A protein surface that mixes greasy side chains with polar and charged ones sets a binder a delicate problem: it has to cover the first kind without cutting the second off from hydrogen-bond partners. Our example is a largely helical site on an FCD domain-containing protein from Nocardia, and the binder is a 120-residue nanobody. Every structure and binding verdict here is a computed prediction, untested by experiment.

Target sequence: MTWTELHQRTDIVHTVLARAQVDPNDPGLFAGLPDLDRLFGGVDGLLRALANRWDNHLRVKVEQAEFDGKTLVEAYLELAAEQPALRALLDAHTAIGQTTRDRALAR

Starting nanobody: QVQLQESGGGLVQAGGSLRLSCAASGRTESVLRVAWFRQTPGKEREFVAAIDGILGGELYADSVKGRLTISRGNAKNTVSLQMNVLKPDDTAVYYCAAYIVVDNGKYDYWGQGTQVTVSS

A model of the two together, with the target as the first chain:
Amino acid sequence: MTWTELHQRTDIVHTVLARAQVDPNDPGLFAGLPDLDRLFGGVDGLLRALANRWDNHLRVKVEQAEFDGKTLVEAYLELAAEQPALRALLDAHTAIGQTTRDRALAR
Amino acid sequence: QVQLQESGGGLVQAGGSLRLSCAASGRTESVLRVAWFRQTPGKEREFVAAIDGILGGELYADSVKGRLTISRGNAKNTVSLQMNVLKPDDTAVYYCAAYIVVDNGKYDYWGQGTQVTVSS
């Protein structure tokens, strides 16, 4: 993997999150993404990478919430408010995204 | 607007360990990615590892998975590369690189490199 390929991955993520900010159910959400198969292994690979981003950020939020005396639900809601496009995209397009939300809210 | 300085290189026997550090100064609040690359004479720079603020995780080249660990360093504005079970093939100049986005501008900054030499 090259520095240029890392930039290309960044551009794809920014594009998809910008589209999801407007409409997470846009039929063209994943259209016209240059080299998506090579850079992410297709839409499924991209969705797994975005889910990992959410999980990493949530882990940090939960650790902070423990020190601040906040609940898991509060940590989840704070992250969802900070990254609404990512949450909406994952809710609309992955079973993993829906399961994570259900576990946090079901407490 | 960002300066990067690598440190921690040196001579080590095969099977040994080193910890590289990349210290960033200047406008560091806009850094989205820090990566390590390495280069041997006559070859192109090879990706080693990255911490990516966009993807929120660590990335590794297949050749180094399980042996090298990228992490935030102990000091403010540092990134570390822990290198274990070193092989002679790991001998290279190791470069730190940062990707920065400020006011719709995209900028790449590179350090001057630190030599790692692994003897058999």

Numbering runs sequentially along each chain rather than following an antibody scheme. At the start, the binder's framework residues F37 and W110 lie against target W3, while its three variable loops, CDR1 to CDR3, reach along the neighboring helical surface. Each round edits the binder and compares the result with the incumbent, the best design so far.

Round 1 makes G56T and G57M in CDR2 and D108E in CDR3. The backbone of G56 hydrogen-bonds to target N56, which G57 only grazes, and D108 hydrogen-bonds to target W3 and H7. These edits are predicted to weaken binding. The variant has no reliable pose, so any explanation is a guess, but the loop may miss the flexibility of its glycines.

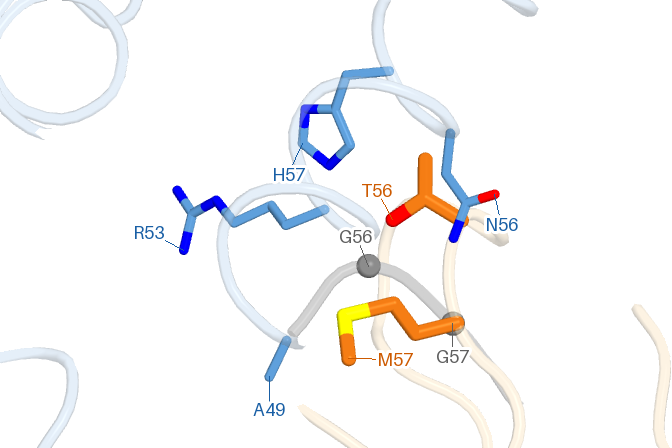
G56T and G57M laid onto the earlier pose near target R53, N56 and H57, with old side chains gray, new ones orange and target residues blue. Dashes in these pictures mark polar contacts in a single prediction; the text counts only contacts that most of the models share.

Round 2 pairs I54L with D108Y. In CDR2, I54 rests against target T10, V13 and H14 and makes a backbone hydrogen bond to target R53, while D108 still meets W3 and H7. Modeling suggests that the binder loses affinity. Its placement is uncertain, and neither edit can be singled out.

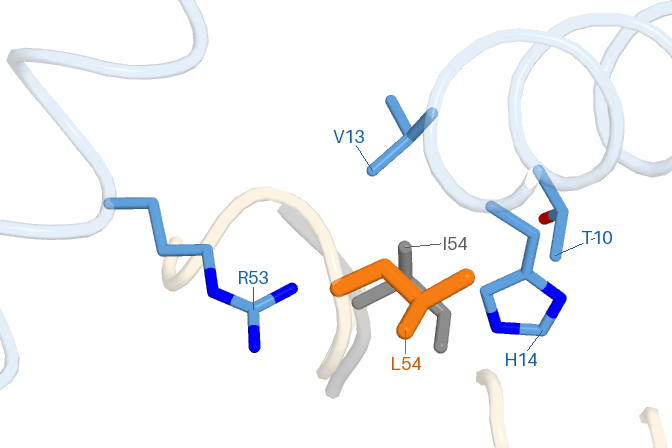
I54L laid onto the earlier pose beside target T10, V13, H14 and R53.

Round 3 tries G57T, at the glycine grazing target N56, and V101A, at a CDR3 valine with no steady contact. In this variant, the binder's predicted hold is weaker. Again no pose is dependable, and such sparse starting contacts do not explain the loss.

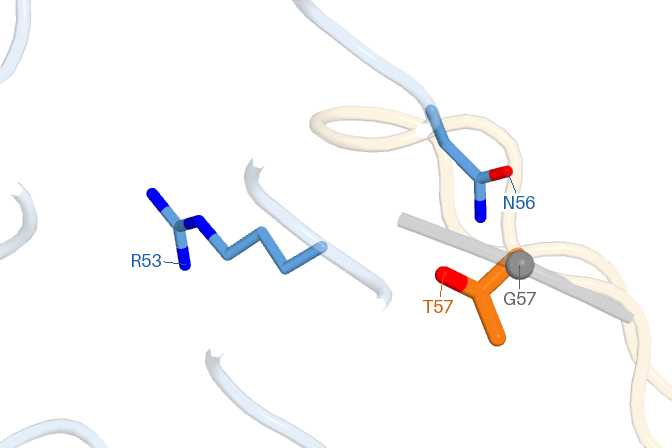
G57T laid onto the earlier pose near target R53 and N56.

Round 4 combines D52E, L55I and D108Q. In CDR2, D52 brushes target T10 and L55 leans on target F40, while D108 has its bonds to W3 and H7. The computed annotation is affinity-reducing. The model cannot settle on a pose, and the starting design remains the incumbent.

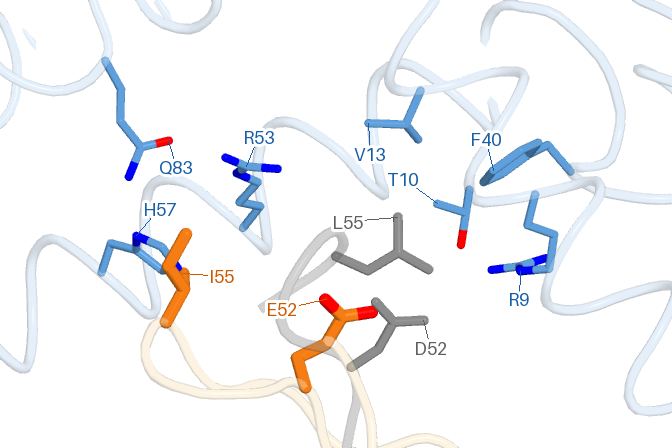
L55I and D52E laid onto the earlier pose near target T10, V13, F40 and R53.

Round 5 makes R33I and I54L. In CDR1, R33 lies against target W3 and L6 and hydrogen-bonds to T10 and the L6 backbone, while I54 covers target T10, V13 and H14. The pair is predicted to improve binding, and both edits are kept. I33 nestles against L6 and T10, and L54 retains V13, H14 and the backbone bond to target R53. Binder L32 and L55 gain nonpolar contacts, though G56 loses its bond. Plausibly this greasy patch suits a compact hydrocarbon better than a charged arginine, even at the cost of hydrogen bonds.

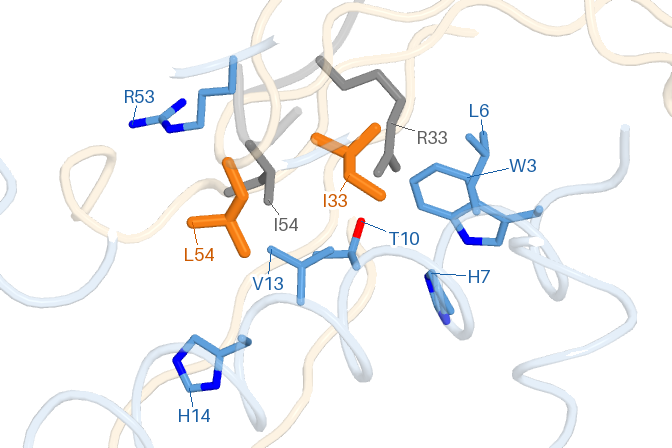
R33I and I54L among target W3, L6, T10, V13, H14 and R53.

Round 6 brings Y99F and K106Y to CDR3. Y99 now spans target W3, H7, T10 and D11 and hydrogen-bonds to D11, with which K106 forms a salt bridge. Modeling suggests a large loss of affinity, with no trustworthy pose. Removing both the hydroxyl and the positive charge probably leaves the target's carboxylate poorly partnered.

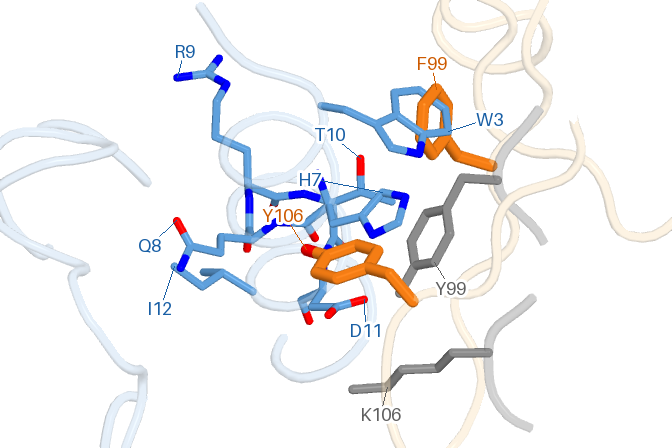
Y99F and K106Y laid onto the earlier pose near target W3, H7, T10 and D11.

Round 7 joins G57T with K106R. G57 has no steady contact at this stage, and K106 pairs with target D11. The variant's predicted hold is much stronger, and it becomes the incumbent. T57 reaches target L6, and R106 preserves the salt bridge. Binder F47 and A50 move onto target W3 as A97 and Y99 leave it. Arginine's broad charged group suits a carboxylate, and threonine adds surface against leucine, so either may contribute. Since G57T also appeared in round 3, its context seems to matter.

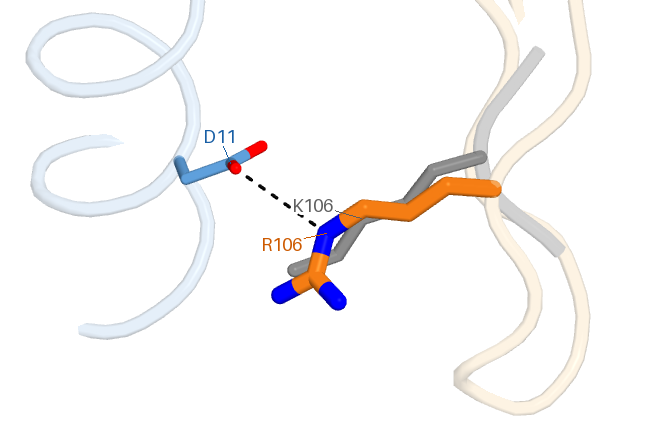
K106R beside target D11.

Round 8 makes G53L and G56D, replacing CDR2 glycines that only skim target R53. The computed annotation is affinity-reducing, so neither is kept. The L53 backbone bonds to target R53 and D56 bonds to target H57, while binder F47 and A50 shift from W3 to L6. Less cover for the tryptophan might outweigh the new bonds.

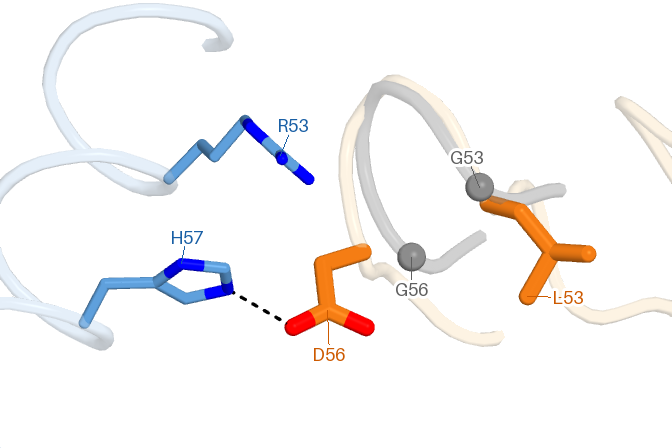
G56D and G53L near target R53 and H57.

Round 9 repeats G53L and G56D at those same glycines and adds D108Y, where the aspartate now scarcely reaches target H7. This combination is predicted to improve binding, and all three edits carry forward. Y108 lies against H7 and hydrogen-bonds to it, while D56 bonds to target H57 and forms a salt bridge with target R53. Only D108Y separates this variant from round 8, so it earns the credit in this background, perhaps through its greater reach. Its showing in round 2 warns against generalizing.

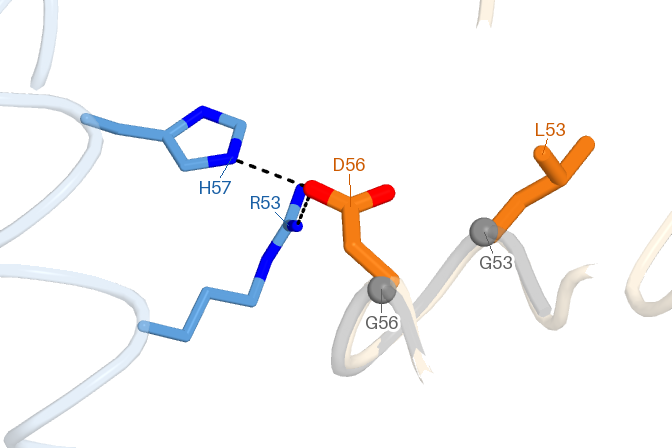
G56D and G53L, in the variant carrying D108Y, near target R53 and H57.

Round 10 tries I33V, L55G and Y108N. I33 touches target W3, L6, H7 and T10, L55 sits among target V13, F40, A49, L50 and R53, and Y108 holds H7. Modeling suggests that affinity falls sharply, and the pose becomes uncertain. Every edit shrinks a contacting side chain, so lost packing is the likely cause.

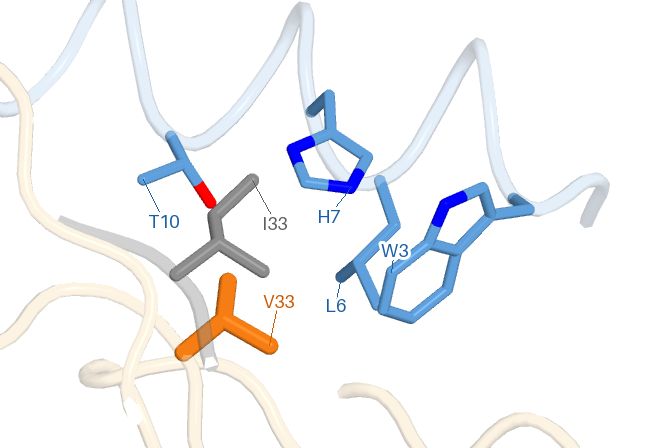
I33V beside target W3, L6, H7 and T10.

Round 11 makes D52Y, L55F and Y99T. D52 rests on target T10, L55 occupies its mostly nonpolar pocket, and Y99 meets target H7 and D11. In this variant, the predicted hold is far weaker, with no credible placement. The new rings may crowd CDR2, and threonine is probably too short to reach D11.

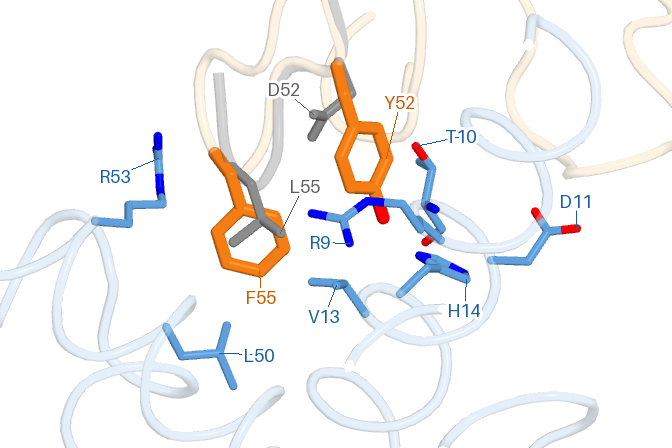
L55F and D52Y laid onto the earlier pose near target T10, V13, L50 and R53.

Round 12 pairs D56S with Y99K. D56 engages target R53 and H57, and Y99 touches target H7 while bonding to D11. The computed annotation is affinity-reducing. K99 bonds to H7 and makes a salt bridge with D11, but S56 gives up both of the aspartate's polar links. The added bridge apparently cannot repay the loss of those links, the tyrosine ring, or both.

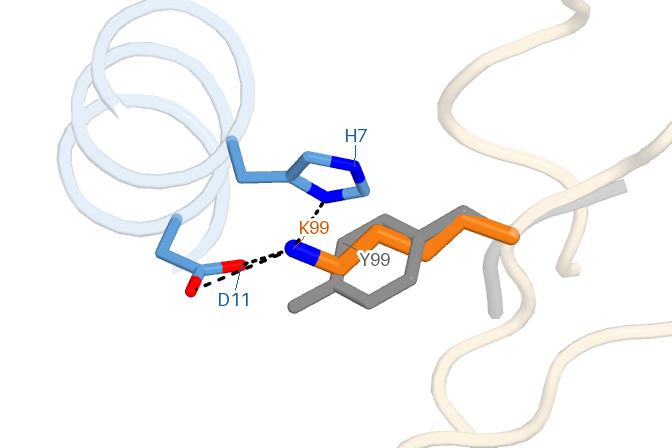
Y99K beside target H7 and D11.

Round 13 makes T57Y, at the threonine touching target L6, and Y99Q, at the tyrosine bonded to target D11. The edits are predicted to weaken binding greatly. Y57 extends to target M1, and Q99 bonds to H7 but abandons D11. Binder D52 also leaves T10, and D56 loses its salt bridge. The missing D11 bond and a CDR2 nudged by the larger ring are both plausible causes.

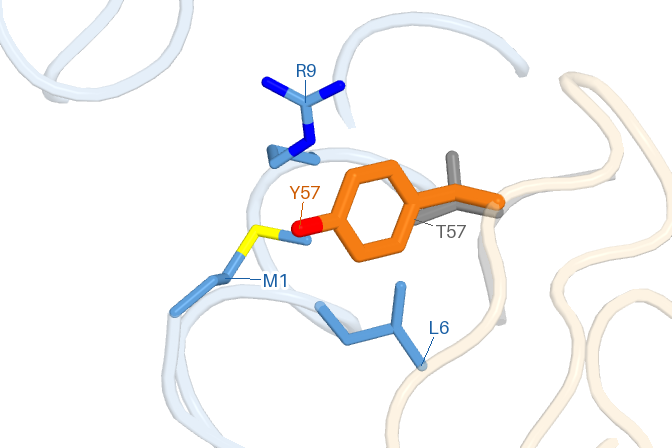
T57Y near target M1, L6 and R9.

Round 14 tries D56E and Y108R, changing the partner of target R53 and H57 and a partner of target H7. Modeling suggests that the binder retains about the same affinity, and the incumbent stays. E56 only brushes H57, R108 finds no steady contact, and binder Y99 trades its D11 bond for contact with W3. The contacts do not explain this tolerance, which cautions against treating any of those bonds as indispensable.

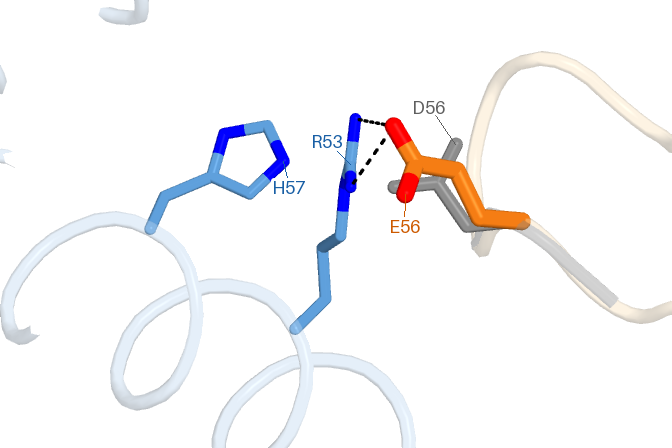
D56E near target R53 and H57.

Round 15 combines L32D and L54V. L32, in CDR1, covers target T10 and H14, while L54 covers V13 and H14 and bonds through its backbone to target R53. The variant's predicted hold is much weaker. D32 keeps only T10, V54 touches target R53 without the bond, and binder I33 and D52 slip off T10. Uncovering this stretch of helix, with a charge where a leucine was, probably accounts for the drop.

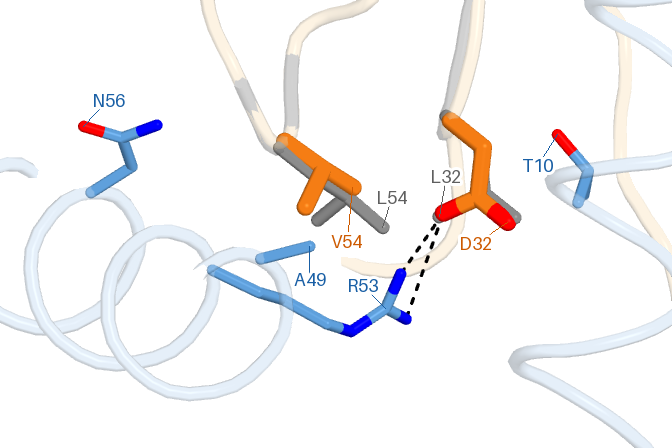
L54V and L32D near target T10, A49, R53 and N56, with the old binder laid onto the new pose.

Round 16 makes D52E and V101A. D52 touches target T10, and V101 now touches target H14. The computed annotation is affinity-enhancing, and both edits enter the incumbent. E52 spans L6 and T10, A101 keeps H14, and binder Y108 gains W3, although I33 and A50 leave W3 and D56 loses its salt bridge. Glutamate's extra methylene may improve the fit, but the edits are not separated, and each featured in an earlier loss.

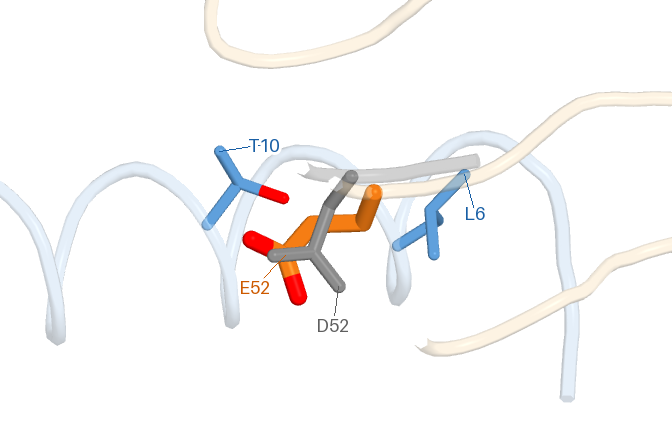
D52E beside target L6 and T10.

Round 17 pairs L59E with Y108F. L59, in CDR2, lies against target W3 and L6, and Y108 touches W3 and H7 while bonding to H7. These edits are predicted to weaken binding severely. E59 swaps W3 for M1, and F108 keeps its packing but cannot make the bond. Since round 14 tolerates losing that bond, suspicion leans toward the charge placed by a greasy patch.

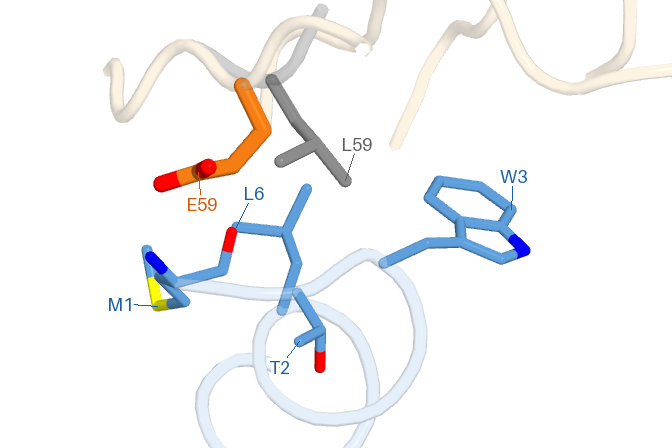
L59E near target M1, T2, W3 and L6.

Round 18 tries L53D and L59I. The L53 backbone bonds to target R53, and L59 covers target W3 and L6. Modeling suggests a large loss of affinity. Yet D53 keeps the backbone bond, without gaining a salt bridge, and I59 keeps both neighbors and adds M1. The contacts offer no clear explanation, though isoleucine's different branching could matter.

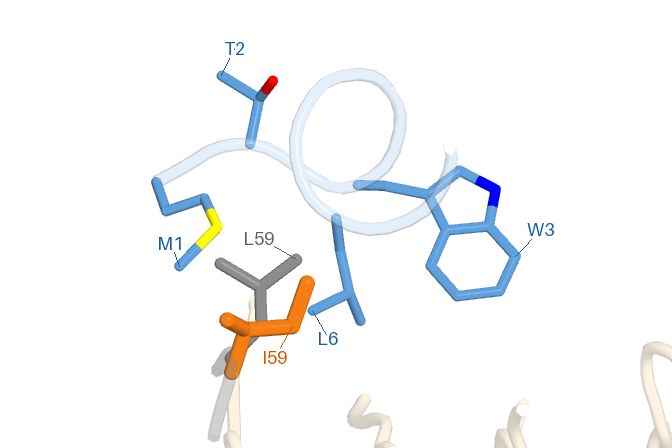
L59I near target M1, T2, W3 and L6.

Round 19 makes S30G, L53R and Y99R. S30, in CDR1, has no steady contact, L53 makes its backbone bond to target R53, and Y99 meets target H7 and D11. In this variant, the predicted hold is weaker. The backbone bond survives and R99 forms a salt bridge with D11, but binder E52 leaves T10. As in round 12, a positive charge may be a poor substitute for the ring, and the new arginine at 53 may also be unwelcome near the target's own.

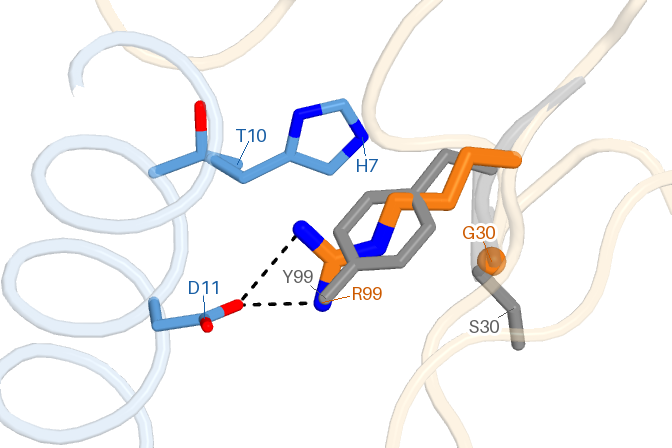
Y99R and S30G, shown with target H7, T10 and D11.

The best design is therefore the one from round 16, carrying R33I, D52E, G53L, I54L, G56D, G57T, V101A, K106R and D108Y. Its interface is modeled with confidence, and it is predicted to bind far better than the start.

Final nanobody: QVQLQESGGGLVQAGGSLRLSCAASGRTESVLIVAWFRQTPGKEREFVAAIELLLDTELYADSVKGRLTISRGNAKNTVSLQMNVLKPDDTAVYYCAAYIAVDNGRYYYWGQGTQVTVSS

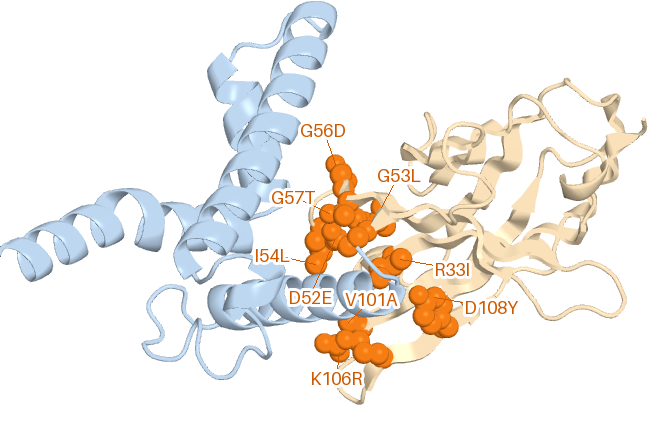
The final complex, with the target pale blue, the binder pale orange and side chains that differ from the start as orange spheres.

What the predictions favor for this target is close nonpolar cover with a few polar partners around it. Target W3 and L6 take binder A35, F37, F47 and L59, with I33, E52 and T57 also against L6. Leucines at binder 32 and 54 cover target T10, V13 and H14, and L55 fills the pocket by target F40, A49 and L50. Target D11 is best served by a tyrosine at 99 and a positive side chain at 106, arginine in the best design. The CDR2 backbone bonds to target R53, while D56 and Y108 bond to target H57 and H7, though these last positions appear more forgiving.

The predictions argue against acids at binder 32 or 59, shrinking the side chains at 33, 54 or 55, adding large rings at 52, 55 or 57, and replacing Y99 or stripping D11 of its partners. Because the edits came in groups, these warnings apply most firmly to the combinations tried, and an edit that accompanies a loss in one background can belong to a gain in another.